Client: How can a small protein grip a surface where exposed hydrophobic side chains lie among acidic and basic ones? The target is a bacterial lipoate-protein ligase, and the binder is a 69-residue minibinder.

Target sequence: MWRYFSEDRVSDYFGLAADETMALRVGKNQSPPILRLYTYRSNSALVGRFQRIENELNLNFCETQGISVNRRPTGGGAILMGEDQLGVAWMLREWEGCRAPRELMKHFAATLCEGLNSFGIDAKFRGKNDLEVEGRKIAGLGIHSNAAGGYLFHCSLLVGLDVTLMLKALNVPVEKLEAKKLQSIEGRITTVRKELDQNISLNEVRDTLKKSFGKYFGIDFQKDHYTQEEQSAIAEMETSKYLNREWIYQKVEVPDLSGESCQMTPAGLIDVRVTMAGRQIKAVFIGGDFFAGESAVADIEGSLRWHSSEPEAIRKTLDPIYIRREDDLSFLPVEILCEAVLKAIESAQAIADGNTSGYGCFVNPQGANEESQHP

Starting binder: MKINYNGYTIIIFESSDELRKLLRLFRYFGSFDPEEFRLYRIRFGGRRLYVLVVSEEYDELVDELLELI

In silico complex, binder last:
Amino acid sequence: MWRYFSEDRVSDYFGLAADETMALRVGKNQSPPILRLYTYRSNSALVGRFQRIENELNLNFCETQGISVNRRPTGGGAILMGEDQLGVAWMLREWEGCRAPRELMKHFAATLCEGLNSFGIDAKFRGKNDLEVEGRKIAGLGIHSNAAGGYLFHCSLLVGLDVTLMLKALNVPVEKLEAKKLQSIEGRITTVRKELDQNISLNEVRDTLKKSFGKYFGIDFQKDHYTQEEQSAIAEMETSKYLNREWIYQKVEVPDLSGESCQMTPAGLIDVRVTMAGRQIKAVFIGGDFFAGESAVADIEGSLRWHSSEPEAIRKTLDPIYIRREDDLSFLPVEILCEAVLKAIESAQAIADGNTSGYGCFVNPQGANEESQHP
Amino acid sequence: MKINYNGYTIIIFESSDELRKLLRLFRYFGSFDPEEFRLYRIRFGGRRLYVLVVSEEYDELVDELLELI
């Protein structure tokens, strides 16, 4: 029997703190698996765990519009959540002996698609972080893993959406576009209400998704309330993270930045910044909209401090981490990460030598030796 | 600057900032297939250029996104 929570009009800091706290309790075997379905009280612009907030959000616009800003524990890209986006949080350690996060994500996505299909919405999961209807986005998916072995799978389902407001909050300068072009861009995103051409209630969508989870997994739900211990743990998480400016903004100044790379990969957009001490890596900063365990990324960054920049040495250091942290890094293959790091180092060397040798994004590993030495 | 050639859309930037903005927008609005994206960094006439090569199926989206950067 899984626990079921249905909540409306929660604050951003409560919504995020409840998700992370309850996933941690599930990981510690202090709760059975959980399904939380909820809406926010007001619009909140939420960056992914590894994103730089100043790049992803128009902070001044959010402030003037009363849109709160925060940082999710899950990876992926920035989203807008308010009264018309349904949050779906699924928390477990494993299902029928399976602990593989990629397989669990497929189950999560399949369940959501089946719920939408019961309305007649032909939603599909592309194996990335979106559900789509005929190539138009209708939901974003995310995952967070904790040190206790718990997973949080999250979906932001677009039941309704003010697309123009979202674009402005997410730092897209829509004012530069003519009305027809703006309509074309906005048409790449859809909602449950748009697909049904009706103003379906959040409760009806919520009830359908709950039924879909129960049917797909063969599980009964117990509607539940937070215990006093759970309420206290949530409040502590609010204070330590989701009301904490250091967590939200994670301002990482890199004053001696030597090189950087930005790559669009199967794992997502990966942005690596490196500082060098001569030919040594002084520090590495890994960001983007990929999925990974926070502590696993920290291990990688820490292992490469004051480290040889040689490709073989880097791979030798990363391989044991990938073995120990296999589940945490299953969405961020070592080949992809290593390539991003090496490209940032190449960028640093090219800048130091005053030439343009070095690749940023989307380098084919087999053909990545391309370089120009002249105008 | 945008060029169409042999089933590809080719975009040339003088700024890495513009490239980063375009790639970010692709994450919000575009289909993602990394085998259809190639990035080159070259020096031409003493200037640093960034060349993004994508499938022509993205051509209309690229036009729309370029107006945003």

Consultant: It has to cover nonpolar patches while leaving nearby charges paired or in water. All structures and binding changes discussed here are computed, not measured. Each candidate is made from, and compared with, the best design so far, called the parent.

Client: What happens with glutamine in place of the binder's loop residue Phe32, plus tryptophan in place of Leu61 and phenylalanine in place of Leu68 in helix 2?

Consultant: A predicted loss, so the starting design stays. Phe32 originally meets target Met264, Leu61 meets Arg188, and Leu68 lies against Val172, Pro173 and Leu177. The candidate cannot be placed reliably, so crowding by the larger rings is only a guess.

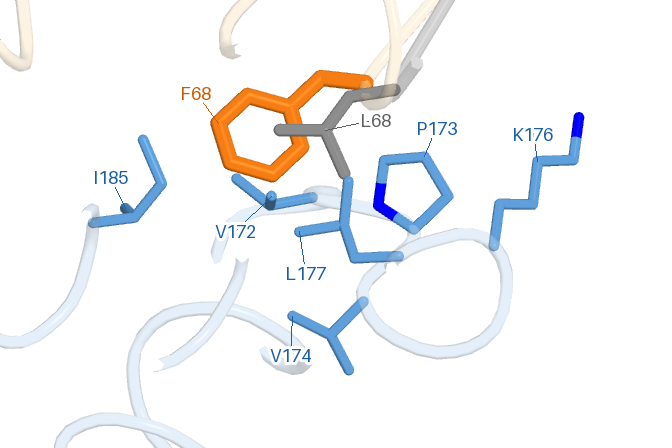
Phenylalanine in place of Leu68 near target Val172, Pro173 and Leu177, with the old side chain gray, the new one orange and target residues blue. Here and below, any dashes link polar atoms that lie close in one sampled model; a bond that most other predictions lack is treated as absent in the text.

Client: And glutamine in place of Arg41, in strand 3?

Consultant: The modelled interaction gets stronger, making this the parent. Arginine grazes target Ile351 and Tyr359, while glutamine grazes Ser347. The binder shifts, and its Ser16 gains a hydrogen bond to target Glu260. A shorter, uncharged side chain may let it settle better.

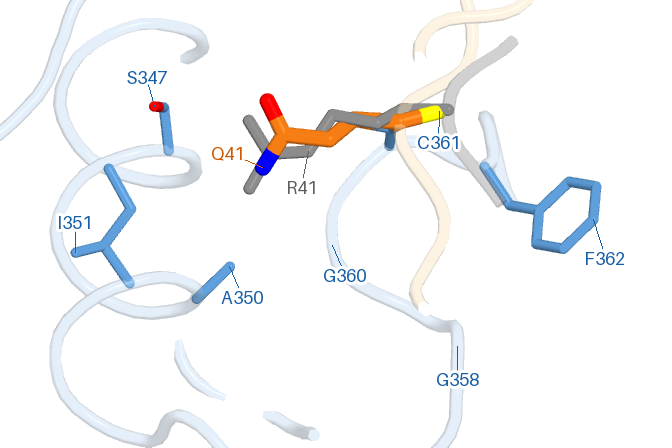
Glutamine in place of Arg41, with target Ser347 and Ile351.

Client: What about isoleucine in place of Arg27 in helix 1, tyrosine in place of loop residue Gly30, and tryptophan in place of Tyr40 in strand 3?

Consultant: They are predicted to be deleterious and are dropped. Isoleucine retains packing against target Met264 and Leu269 but forfeits arginine's salt bridge to Asp289. That may outweigh the new hydrogen bond from Tyr30 to target Arg188. Position 40 makes no lasting contact either way.

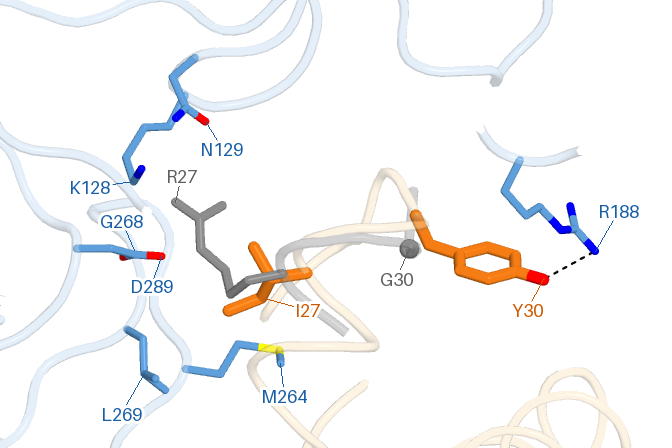
Isoleucine in place of Arg27 and tyrosine in place of Gly30, with target Arg188, Met264 and Asp289.

Client: Suppose we put aspartate in place of Leu23 in helix 1, alanine in place of Leu39 in strand 3, and arginine in place of Glu64 in helix 2?

Consultant: The prediction is neutral, and the parent stands. Asp23 keeps leucine's contacts with target Met264 and Leu269 but approaches the similarly charged Asp289. Arg64 gives up a salt bridge to target Arg188 and sits beside positive Lys181. New packing on target Met264 by binder Ala39 and Leu19 may compensate as the pose shifts.

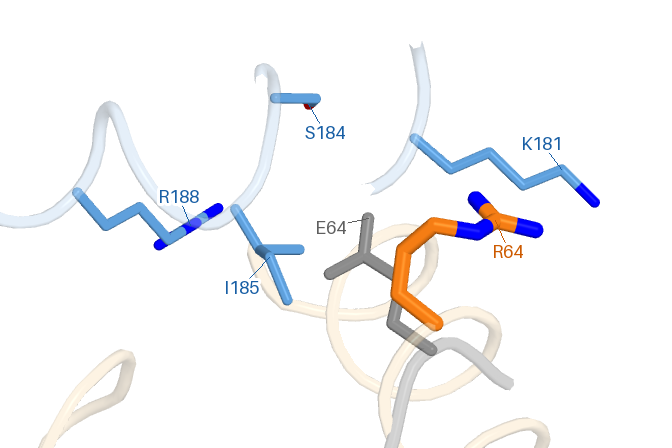
Arginine in place of Glu64, with target Lys181, Ile185 and Arg188.

Client: How about lysine in place of Gln41, with tyrosine in place of Arg48 in strand 4?

Consultant: The modelled interaction gets weaker, so neither is kept. Both positions still only skim the target, around Ser347 and Ala350. The binder moves, however, losing its Ser16 hydrogen bond and the salt bridge from its Arg20 to target Asp271. Restoring positive charge at 41 may undo the earlier benefit.

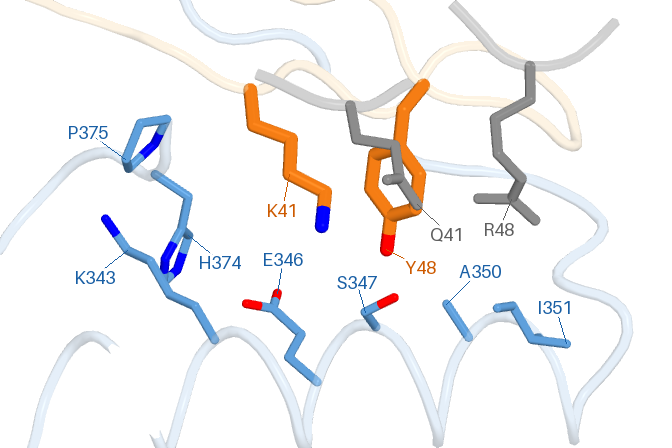
Lysine in place of Gln41 and tyrosine in place of Arg48, with target Ser347 and Ala350.

Client: Within helix 1, what of glutamine in place of Leu23, tyrosine in place of Phe26 and glycine in place of Arg27?

Consultant: A large predicted loss, and the parent stays. Leu23 and Arg27 normally cover target Met264 and Leu269, with Phe26 at the fringe. No dependable pose emerges for the candidate. Lost hydrophobic cover, a missing Asp289 salt bridge and glycine's tendency to loosen helices are all plausible causes.

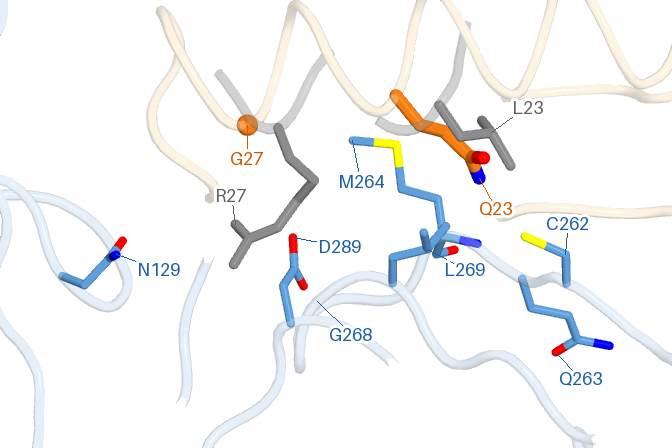
Glutamine in place of Leu23 and glycine in place of Arg27, with target Met264, Leu269 and Asp289.

Client: And histidine in place of Arg27, alone?

Consultant: That substitution is predicted to be deleterious, so arginine remains. Histidine still touches target Met264 but loses Leu269, and offers Asp289 a hydrogen bond instead of a salt bridge. Binder Tyr28 also loses its hydrogen bond to target Glu56. Arginine's reach and charge probably both matter.

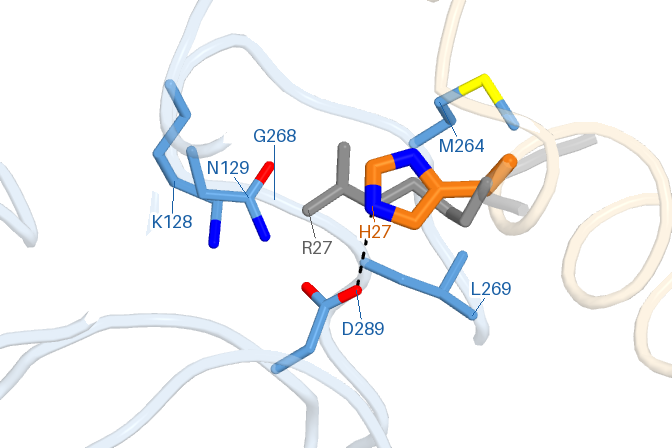
Histidine in place of Arg27, with target Met264, Leu269 and Asp289.

Client: What comes of glutamate in place of loop residue Asp33 and isoleucine in place of Arg48?

Consultant: A predicted gain, and both carry forward. Where arginine only brushes target Ala350, isoleucine rests against it and Ser347, small residues that may suit a compact nonpolar partner. Position 33 has no stable contact before or after, though nearby Ser31 gains a hydrogen bond to target Glu132. Either substitution could be responsible.

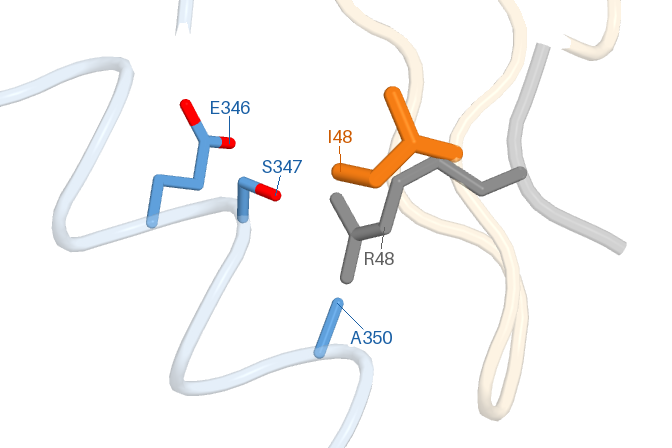
Isoleucine in place of Arg48 near target Ser347 and Ala350, with the old binder overlaid on the new pose.

Client: What if asparagine goes in place of both Tyr28 in helix 1 and Phe37 in strand 3?

Consultant: Predicted binding is essentially unchanged, so neither is adopted. Position 28 exchanges packing on target Leu170 for glancing contact with Lys137 and Val172, while position 37 still meets Met264. Neither ring appears essential in this parent.

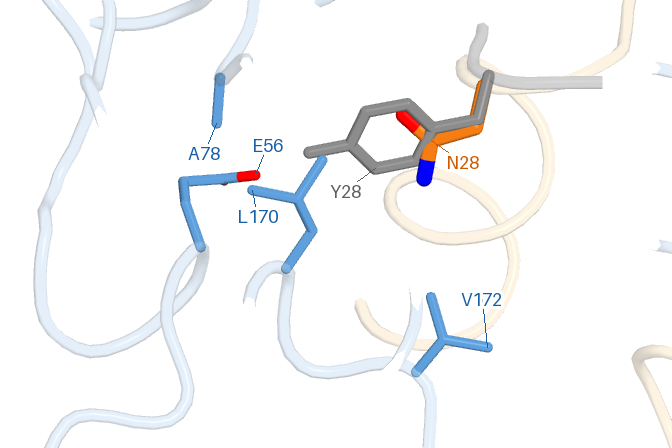
Asparagine in place of Tyr28, with target Leu170 and Val172.

Client: And phenylalanine in place of Leu19 in helix 1, with proline in place of Phe32?

Consultant: This candidate is predicted to be beneficial and becomes the parent. Local contacts don't explain it: position 19 still grazes target Cys262, and 32 still meets Met264. Proline may stiffen the loop, and binder Phe26 now settles against Met264, but the substitutions' effects cannot be separated.

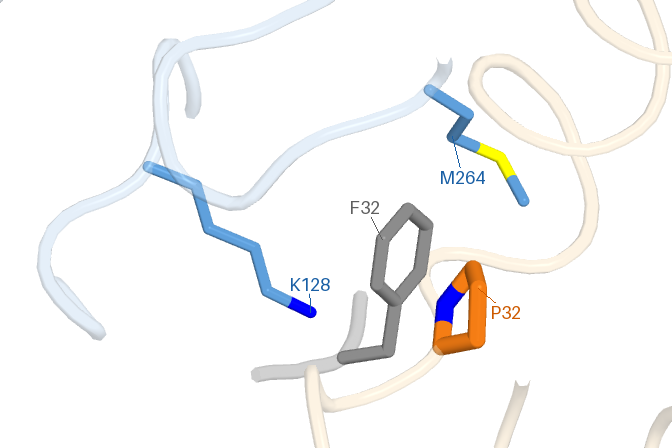
Proline in place of Phe32, with target Lys128 and Met264.

Client: How does the binder fare with leucine in place of Tyr28, alanine in place of Gly30 and isoleucine in place of Glu64?

Consultant: The modelled interaction gets stronger, and all three are kept. Ile64 loses glutamate's hydrogen bond to target Ser184 but adds Leu177 to its contacts with Lys181 and Ile185, suggesting that this patch suits a hydrocarbon. Leu28 gives up tyrosine's packing, in this parent on target Met166 and Ile189, and Ala30 just reaches Arg188. The credit belongs to the set.

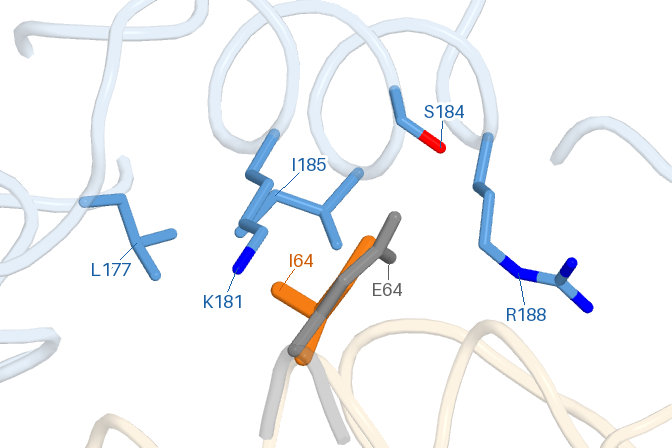
Isoleucine in place of Glu64, with target Leu177, Lys181 and Ile185.

Client: What about glutamate in place of Phe37 and tyrosine in place of Leu61?

Consultant: The predicted loss is large, and both are discarded. Phe37 spans target Met264, Thr265 and Pro266, whereas glutamate retains only Met264. Binder Glu36 also loses its salt bridge to target Arg126. A charge on that largely nonpolar patch may cost more than the earlier asparagine, although Tyr61, touching target Ile185 as well as Arg188, could share the blame.

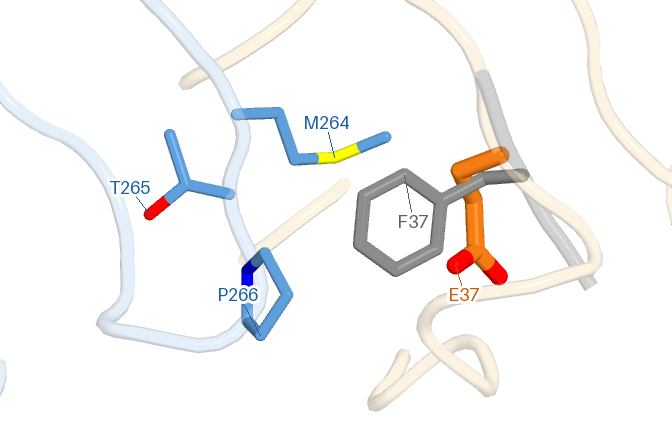
Glutamate in place of Phe37, with target Met264, Thr265 and Pro266.

Client: And proline in place of Phe29, in helix 1?

Consultant: The modelled interaction gets much weaker, so phenylalanine stays. It nestles among target Leu167, Ile185, Arg188 and Ile189, with a backbone hydrogen bond to Arg188. Proline loses that bond, Leu167 and Ile185. The pose shifts, and binder Arg24 releases the target backbone at Leu170 and Asn171. Proline probably both underfills the site and distorts the helix.

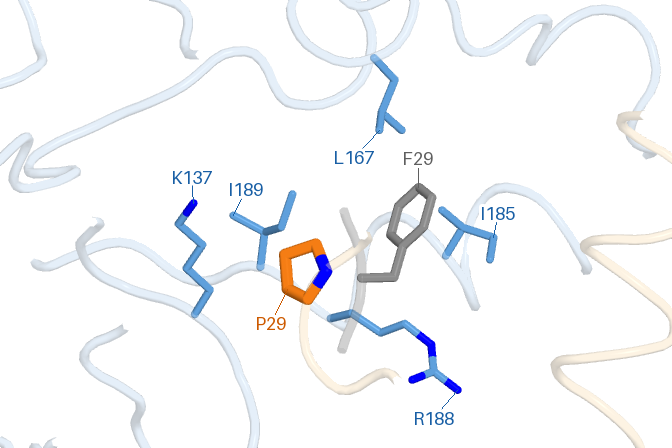
Proline in place of Phe29, with target Leu167, Ile185, Arg188 and Ile189.

Client: What follows from leucine in place of Arg20 in helix 1 and glutamate in place of Gln41?

Consultant: A predicted loss, leaving the parent unchanged. Position 20 meets target Cys262 either way. Gln41, however, hydrogen bonds to target Lys343 and Glu346 in this parent, while glutamate merely brushes Phe362 in a shifted pose. It lacks the amide's hydrogen bond donor and may be repelled by Glu346, though Leu20 could also contribute.

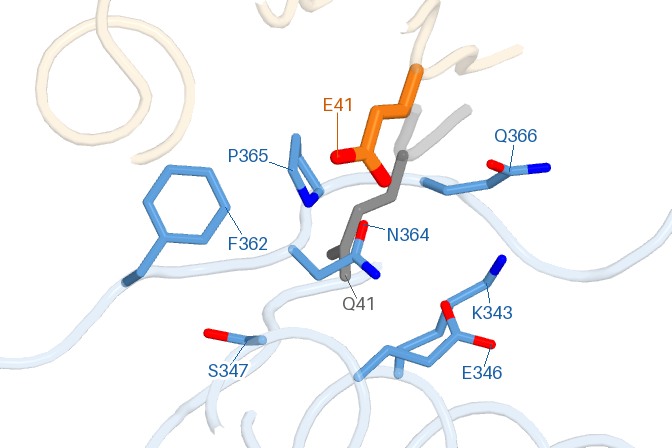
Glutamate in place of Gln41, with target Lys343, Glu346 and Phe362.

Client: How about methionine in place of loop residue Pro34 and glutamine in place of Glu60 in helix 2?

Consultant: They are predicted to be neutral and are not retained. Methionine lies against target Pro266 as proline does, and position 60 loses only a marginal contact with Ser184, so little changes locally.

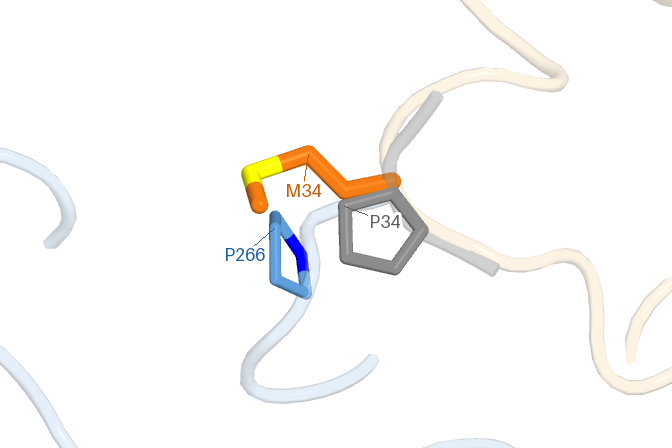
Methionine in place of Pro34, with target Pro266.

Client: And leucine in place of Phe26, isoleucine in place of Phe29 and alanine in place of Leu68?

Consultant: The modelled interaction holds about level, and the parent stays. Leu26 keeps target Met264, and Ile29 keeps Ile185 and Arg188 while losing Leu167 and Ile189. Ala68 retains target Pro173, loses Leu177 and forms a backbone hydrogen bond to Lys176. Smaller nonpolar residues seem tolerable together, so proline's cost at 29 likely goes beyond size.

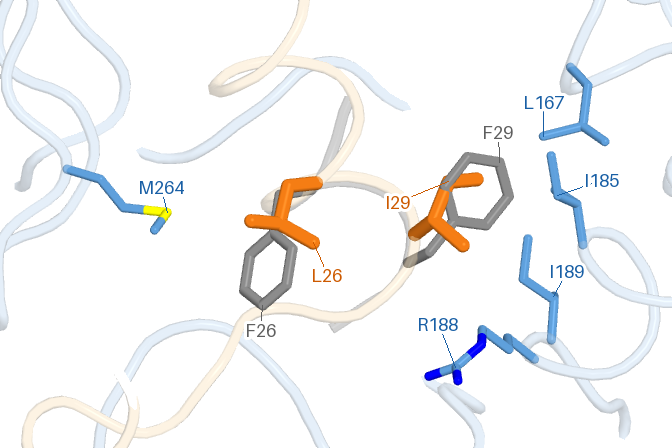
Isoleucine in place of Phe29 and leucine in place of Phe26, with target Ile185, Arg188 and Met264.

Client: Which design is best overall?

Consultant: The current parent, with a large predicted gain over the start. It carries Phe19, Leu28, Ala30, Pro32, Glu33, Gln41, Ile48 and Ile64, and its interface is modelled with confidence.

Its sequence: MKINYNGYTIIIFESSDEFRKLLRLFRLFASPEPEEFRLYQIRFGGRILYVLVVSEEYDELVDILLELI

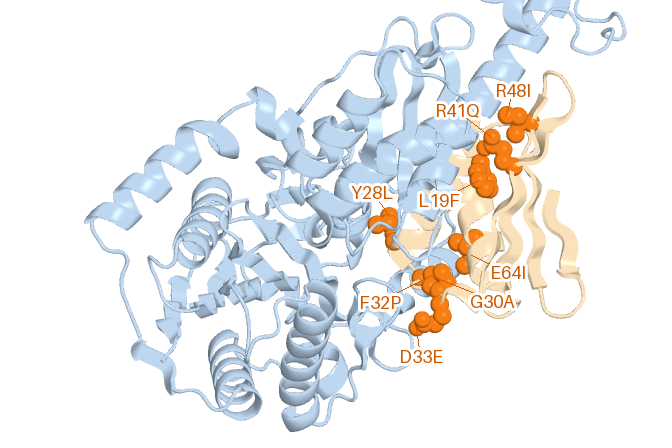
The whole final complex, with the target pale blue, the binder pale orange and side chains that differ from the start as orange spheres.

Client: So what does this target want from a binder?

Consultant: The predictions favor hydrophobic packing bordered by matched polar groups. In binder helix 1, that means arginine at 27, reaching across target Met264 and Leu269 to Asp289, and a nonpolar residue at 29 against Ile185 and Arg188. Binder Arg24, never varied, pairs with target Glu56. At 41, the predictions prefer a neutral amide near target Lys343 and Glu346.

With less certainty, since the substitutions come in groups, they favor isoleucine at 48 against target Ala350, isoleucine at 64 against Leu177 and Ile185, proline at 32, and an uncharged residue at 37 over Met264. They argue most directly against proline at 29 and giving up arginine at 27. Charge at 41 also looks unfavorable, while glutamate at 37 and bulky aromatics at 61 appear only in candidates with predicted losses.